# Nanobody substitutions against a DUF1450 domain-containing protein

The starting design is a 115-residue nanobody that meets its target, a DUF1450 domain-containing protein from Chloroflexota, with all three CDR loops and part of its framework. All structures and binding outcomes here are computational estimates, and none has been measured.

Target sequence: MPKNSHKVKLALKYCGSCNPHVDLTRIARHLTKVAEARGDFQLVPLPEDGIDVVVILCGCPRACGNKAEVRARAGQSLLTAGESVNGRHVPEAHLPSTVEQELIKILDS

Starting nanobody: QVQLQESGGGLVQPGGSLRLSCAASGSQEDVDQIGWYRQPPGKQREWVATIFSGAVLFYADSVKGRFAISRDNAKNTVYLQMNDLKPEDTAVYYCNAEADDGFSWGQGTQVTVSS

Computed backbone of the complex, before any changes:
């Protein structure tokens, strides 16, 4: 396994007008706490270079913010769209922990 | 296209405070994050703080606890409150907005911390 002091760079992108029934801010806040607790990834702004993962936060299934130019900013992307993560149904209460678990899989791979 | 104008820079003694302003004009409807960056003398520009979607704040480690980012939606202005300033905070400070049509940068405001 590679030994690496590099923190995984994580960026966020909100979809525009898609936020009626899912609290996207709760997911973003959860990820800031996870980054502080773990120390092996950090939240960075989208203009930053070398982004490893972008989490695209959409309040509805149309996922209007899941654009090719957004995905191209990072090595991998993770999509939340309404009550789903990468196409798998996830109840709203579990969205923050599910996104966290997907990120941990990326870190351990 | 959003246009950004920074203000509030100046000369201050170590331990002092300044508040920077980033006034936004033009098309802002797809802006989801606004951030502050700085370029110290002879160094590359570095990220300082970001306000994501008007509500979620995150900071570079070097400024946590000393700097606070905030937004006044009525004035379309993002602020950077800088407290306990140190000589290493000397830099040109830029704001940046991310939108669907790309990134917009302001022209910068100089902050100098010197005894």
């Amino acid at each position: 396994m590679p030994k690496n002091s590099h923190k995984v760079k994580l960026a966020l992108k909100y979809c525009g007008s898609c936020n009626p029934h899912v609290d996207l801010t709760r997911i973003a806040r959860h990820l800031t706490k996870v980054a502080e607790a773990r120390g092996d990834f950090q939240l960075v702004p989208l203009p930053e270079d070398g982004i490893d993962v972008v989490v695209i936060l959409c309040g509805c299934p149309r996922a209007c913010g899941n654009k090719a130019e957004v995905r191209a900013r990072a090595g991998q992307s993770l999509l939340t769209a309404g009550e789903s993560v990468n196409g798998r149904h996830v109840p709203e209460a579990h969205l923050p922990s599910t996104v966290e678990q997907e990120l941990i899989k990326i870190l351990d791979s | 296209q959003v246009q950004l104008q920074e203000s509030g820079g100046g000369l201050v003694q170590p331990g002092g405070s300044l508040r920077l302003s980033c006034a936004a004009s033009g098309s802002q409807e797809d802006v989801d994050q606004i951030g502050w960056y700085r370029q110290p003398p002879g160094k590359q520009r570095e990220w300082v703080a970001t306000i994501f979607s008007g509500a979620v704040l995150f900071y570079a480690d070097s400024v946590k606890g000393r700097f606070a980012i905030s937004r006044d939606n009525a004035k379309n202005t993002v602020y950077l409150q800088m407290n306990d300033l140190k000589p290493e905070d000397t830099a040109v400070y830029y704001c940046n907005a991310e939108a669907d049509d790309g990134f917009s940068w302001g022209q910068g405001t100089q902050v100098t911390v010197s005894s």

Numbering runs sequentially along each chain, not by an antibody scheme. In CDR2, binder Phe52 nestles among target Leu12, Lys13, Tyr14, Ala28 and Leu57. Binder Trp47, Thr50, Phe58 and Phe103 cover a hydrophobic stretch from target Leu43 to Pro47, while binder Asp32, Glu98 and Asp100 form salt bridges with target Lys13.

Each round modifies the reference, meaning the best design so far, and is compared with it.

## Round 1: F52N+S53D

F52N+S53D scores far below the reference. Binder Phe52 and Ser53 both lie against target Tyr14, and the variant cannot be placed reliably. Putting polar side chains where a ring meets hydrophobic surface is a plausible cost, but the two substitutions cannot be separated.

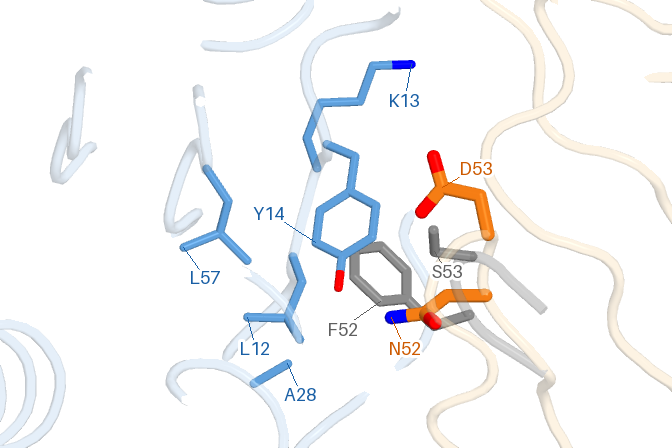
F52N+S53D laid onto the earlier pose near target Leu12, Lys13 and Tyr14, with old side chains gray, new ones orange and target residues blue. The close-ups each come from a single predicted structure, whose polar contacts are dashed; a bond that most other predictions lack is treated as absent in the text.

## Round 2: D32Y+F52R

With D32Y+F52R, predicted binding is greatly reduced. In CDR1, binder Asp32 pairs with target Lys13 and hydrogen-bonds to the Tyr14 backbone. No dependable pose emerges, but removing an acid and adding arginine near that lysine probably works against the charge match.

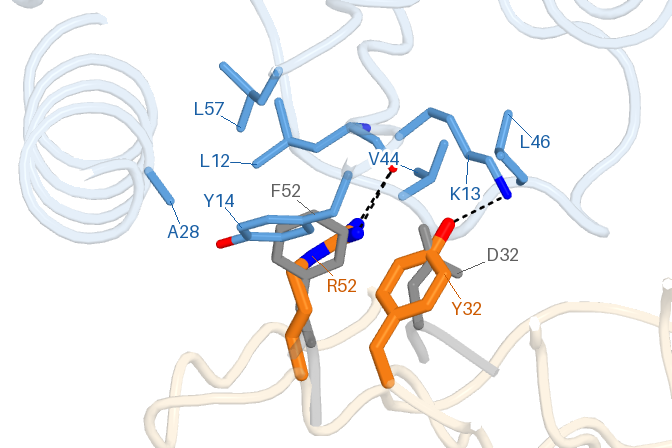
D32Y+F52R beside target Leu12, Lys13 and Tyr14.

## Round 3: F52Y+F103H

The modelled interface deteriorates sharply with F52Y+F103H. Binder position 52 gains a hydroxyl, while CDR3 Phe103, which rests against target Leu46, Pro47 and Arg73, becomes smaller and more polar. The new contacts are uncertain, and neither substitution can be blamed alone.

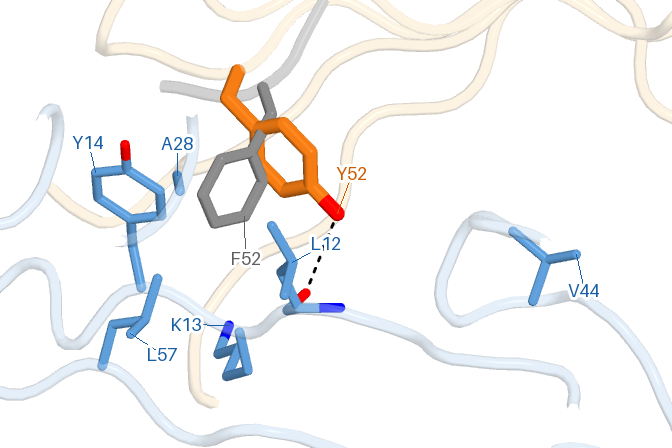
F52Y among target Leu12, Tyr14, Ala28 and Leu57.

## Round 4: V56I

V56I comes out far behind in the prediction. Binder Val56, in CDR2, touches Ala28 on a target helix. Isoleucine adds just one carbon, yet the variant has no trustworthy placement. The contacts do not explain so large an effect.

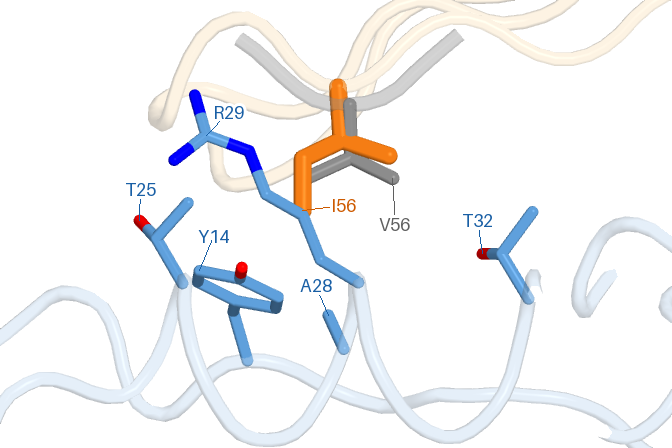
V56I facing target Thr25, Ala28, Arg29 and Thr32.

## Round 5: F52G+V56L

F52G+V56L is predicted to be very harmful. Glycine removes the binder ring that covers target Leu12 and Tyr14, and leucine reshapes the side chain facing target Ala28. Lost hydrophobic contact is a likely contributor, though the pose is too uncertain to show it.

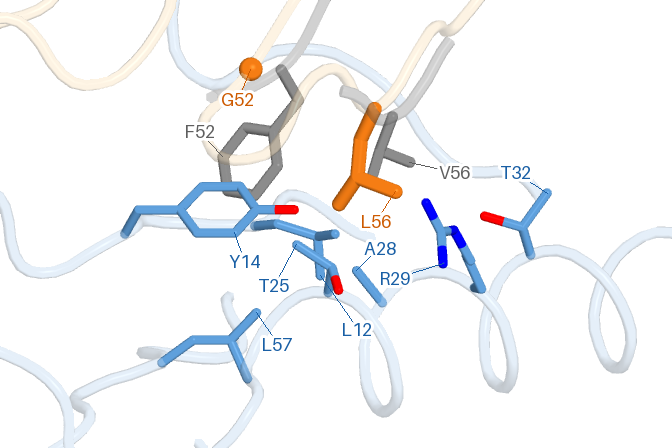
F52G+V56L near target Leu12, Tyr14 and Ala28.

## Round 6: F58Y+E98Q

Predicted binding is essentially unchanged by F58Y+E98Q, and the reference stays. Binder Tyr58 keeps the CDR2 contacts with target Leu43, Val44 and Pro45. In CDR3, Gln98 still meets target Leu46 but gives up the salt bridge to Lys13. That bridge seems dispensable, perhaps because binder Asp32 and Asp100 also serve the lysine.

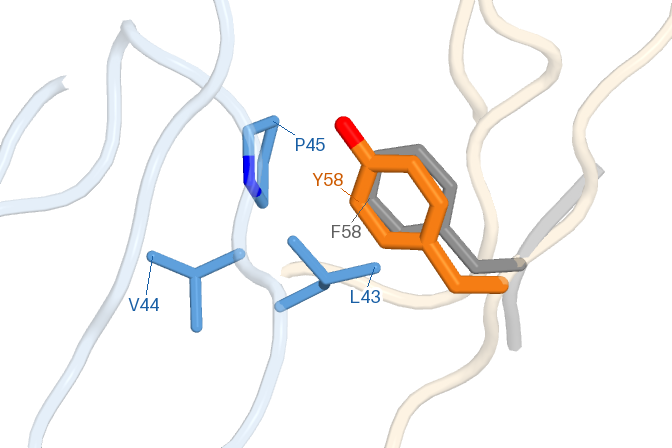
F58Y alongside target Leu43, Val44 and Pro45.

## Round 7: Q33F+F103M

Q33F+F103M falls far behind the reference in the prediction. Binder Gln33, in CDR1, hydrogen-bonds to the backbone of target Leu12 and Leu46, which a phenylalanine side chain cannot do. Methionine also replaces the binder's ring beside target Pro47. With no reliable pose, either change could be responsible.

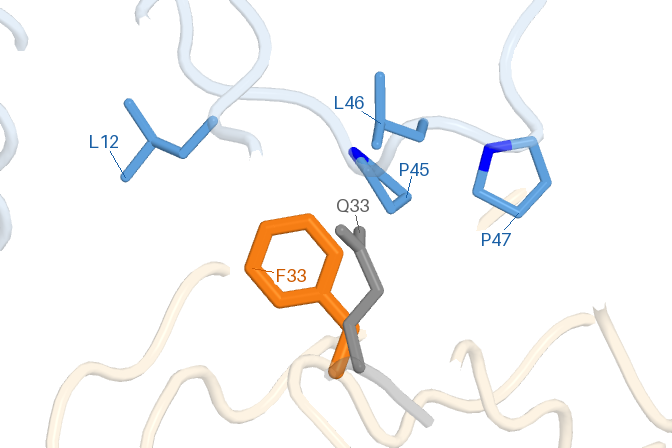
Q33F near target Leu12, Pro45, Leu46 and Pro47.

## Round 8: Q33L

Q33L alone reduces predicted binding. Leucine retains much of the bulk of binder Gln33 without its hydrogen-bonding amide. A sizeable nonpolar group may fit poorly against the target backbone, although its placement is unresolved.

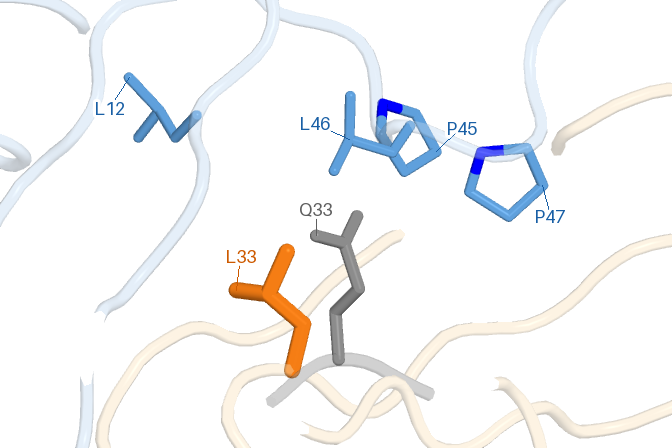
Q33L with target Leu12, Pro45, Leu46 and Pro47.

## Round 9: E98P+D100F

Under E98P+D100F, the modelled interface deteriorates severely. These CDR3 acids both pair with target Lys13, and binder Asp100 also reaches target Lys67. The variant finds no convincing pose, possibly because both charges disappear or because proline distorts the loop.

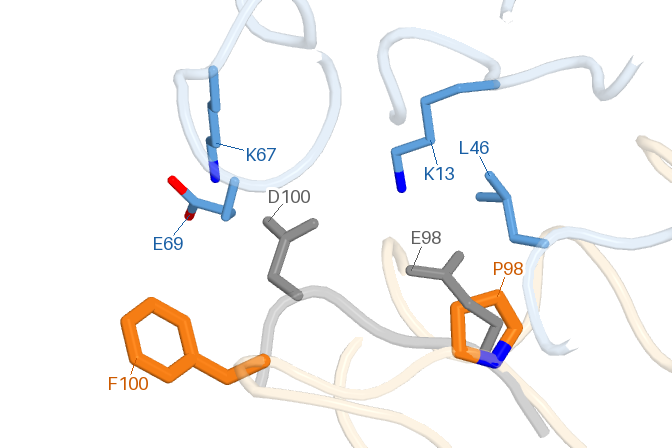
E98P+D100F near target Lys13, Leu46 and Lys67.

## Round 10: F52V+D100T

F52V+D100T scores below the reference. Valine offers less surface to target Leu12 and Tyr14, and threonine cannot reproduce the salt bridges of binder Asp100. Either loss could matter, and the new contacts cannot be read with confidence.

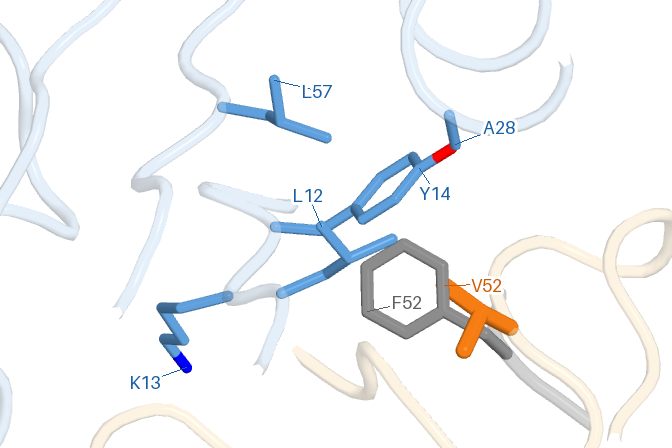
F52V among target Leu12, Lys13, Tyr14, Ala28 and Leu57.

## Round 11: Q33A

Q33A improves predicted binding and becomes the reference. Binder Ala33 makes no persistent target contact, so the glutamine's hydrogen bonds go. Binder Asp32 also loses its bond to the target Tyr14 backbone, and binder Glu98 leaves target Lys13 and Leu46 for Pro47.

These contacts alone do not explain the gain. Since leucine is harmful here and alanine helpful, a small side chain may let the surfaces settle together more comfortably.

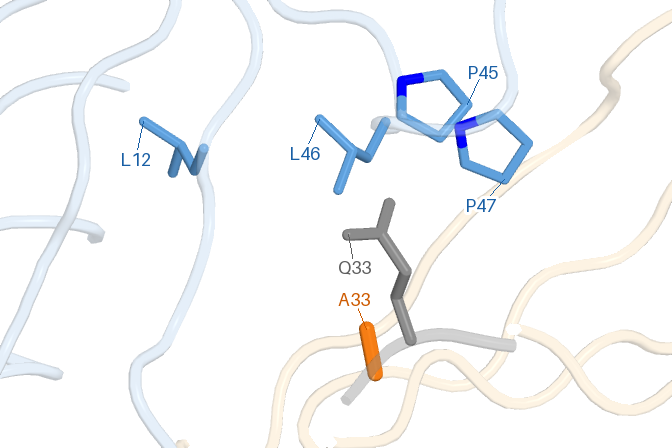
Q33A opposite target Leu12, Pro45, Leu46 and Pro47.

## Round 12: D32E+V56L

Added to Q33A, D32E+V56L is predicted to be strongly harmful. Binder Asp32 contacts target Lys13 and Tyr14, and binder Val56 meets target Ala28. Both substitutions preserve chemical character while adding length, which suggests a problem of fit, but there is no reliable pose to locate it.

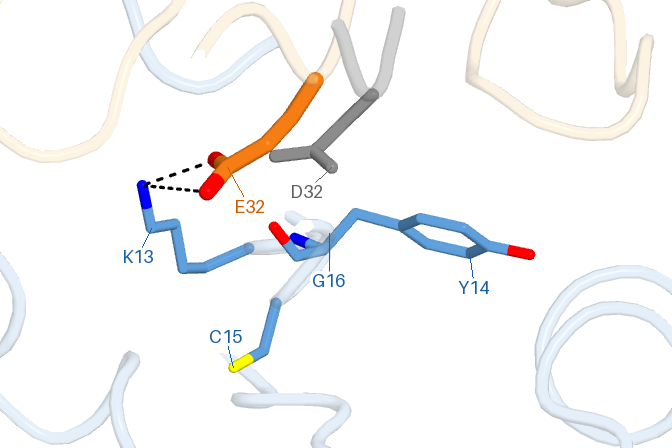
D32E beside target Lys13, Tyr14, Cys15 and Gly16.

## Round 13: F52Y+G54D

The modelled interface improves with F52Y+G54D, and both join Q33A in the reference. Binder Tyr52 keeps the ring against target Leu12 and Tyr14 and adds a hydrogen bond to the Leu12 backbone. Where binder Gly54 only grazes target Thr25 and Arg29, Asp54 sits against Tyr14 and Thr25 and hydrogen-bonds to both. Binder Phe58 loses contact with target Pro45.

A carboxylate suits these hydroxyl-bearing target residues, though the credit belongs to the pair. Tyr52 is evidently acceptable here, so the round 3 result may reflect F103H or the different surrounding sequence.

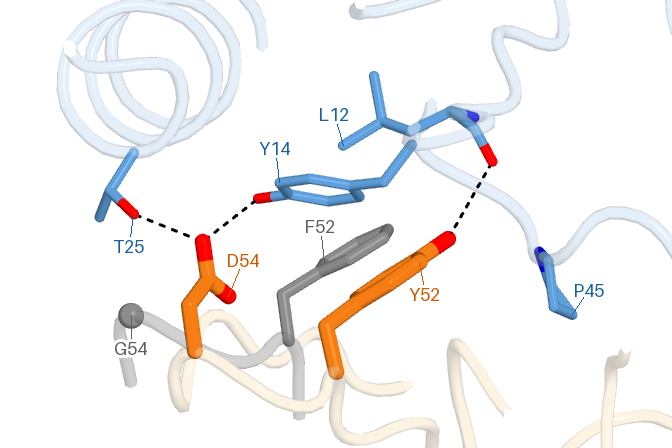
F52Y+G54D with target Leu12, Tyr14, Thr25 and Pro45.

## Round 14: S53F+F58L

S53F+F58L comes out ahead in the prediction and is carried forward. Binder Ser53 has no lasting contact in the reference, whereas Phe53 leans on target Tyr14. Binder Leu58 reaches target Leu43 and Val44, where Phe58 by now meets only Leu43. Binder Val56 loses its contact with target Ala28. Better hydrophobic fit at either substituted site could explain the gain.

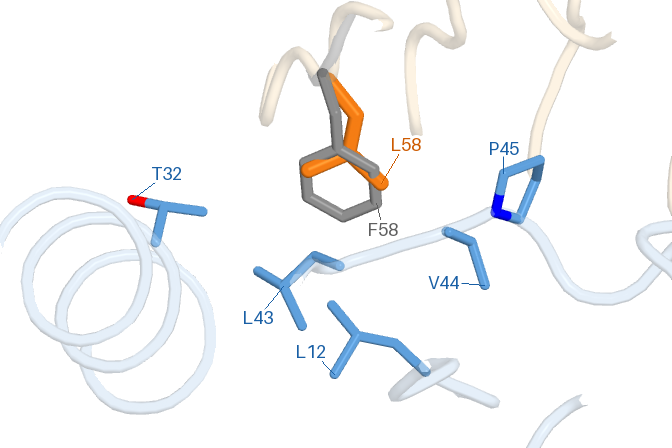
F58L near target Leu43, Val44 and Pro45.

## Round 15: Y52I+L58I

Predicted binding is reduced by Y52I+L58I, so the reference stands. Binder Ile58 retains target Leu43 and Val44, but Ile52 keeps only Tyr14 and loses Leu12. Binder Asp54 also loses its hydrogen bonds and its packing against target Tyr14, although binder Val56 regains target Ala28. An aromatic ring at 52 may help position Asp54, but an effect of L58I cannot be excluded.

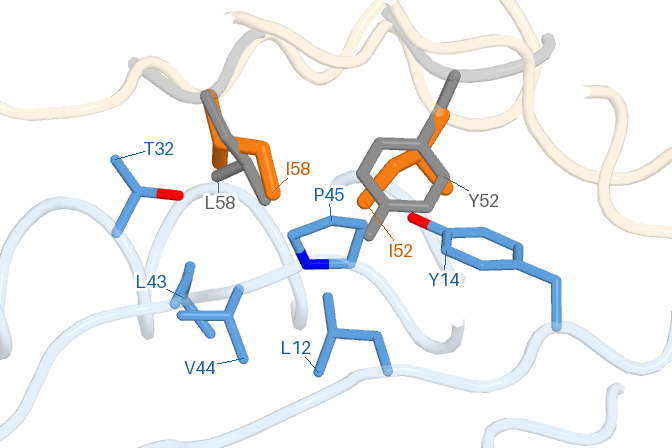
Y52I+L58I near target Leu12, Tyr14, Leu43 and Val44.

## Round 16: V56I

This time V56I is predicted to be harmless, scoring about level with the reference, and is not kept. Binder Val56 only skims the target helix, while Ile56 rests against its Ala28 and Arg29 without evident benefit. The contrast with round 4 suggests that tolerance here depends on the rest of the interface.

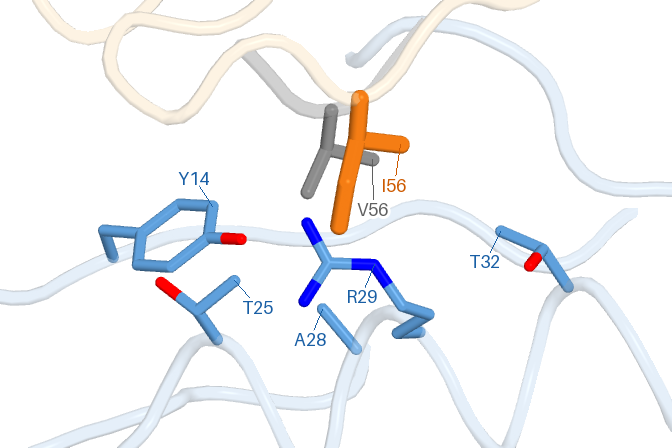
V56I beside target Thr25, Ala28, Arg29 and Thr32.

## The resulting design: Q33A+F52Y+S53F+G54D+F58L

The best design overall is the reference from round 14. It scores far above the start, and its interface is modelled with confidence.

Final nanobody: QVQLQESGGGLVQPGGSLRLSCAASGSQEDVDAIGWYRQPPGKQREWVATIYFDAVLLYADSVKGRFAISRDNAKNTVYLQMNDLKPEDTAVYYCNAEADDGFSWGQGTQVTVSS

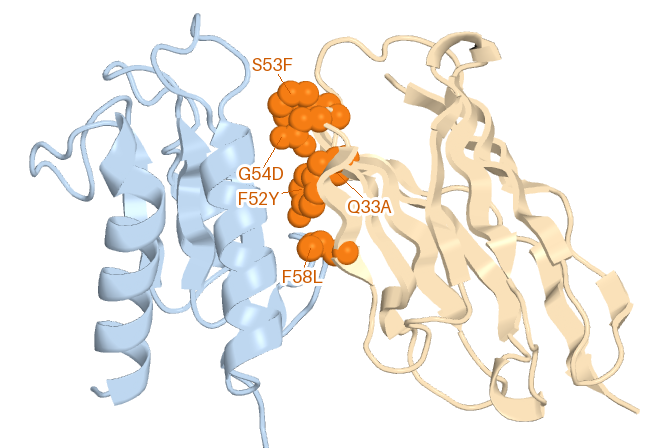
The whole final complex, with the target pale blue, the binder pale orange and the side chains of Q33A+F52Y+S53F+G54D+F58L as orange spheres.

## What this target wants from a binder

The predictions favor a CDR2 gathered around target Tyr14. Binder position 52 supplies an aromatic ring that also covers target Leu12, Phe53 adds a second ring, and Asp54 hydrogen-bonds to target Tyr14 and Thr25. The hydrogen bond from Tyr52 to the target backbone is absent from the final model, so its ring is the more consistent feature.

Along target Leu43 to Pro47, the models favor largely hydrophobic cover from binder Tyr37, Trp47, Thr50, Leu58 and Phe103, with a small residue such as alanine at 33. Acids complement the target's lysines: binder Asp32 and Asp100 pair with Lys13, and framework Asp61 with Lys7. The charge at binder position 98 appears less important.

The predictions argue against bulky hydrophobic residues at binder position 33 and show no benefit from enlarging 56. They also disfavor non-aromatic residues at 52 and replacements for Asp32, Asp100 or Phe103, although that evidence comes entirely from paired substitutions.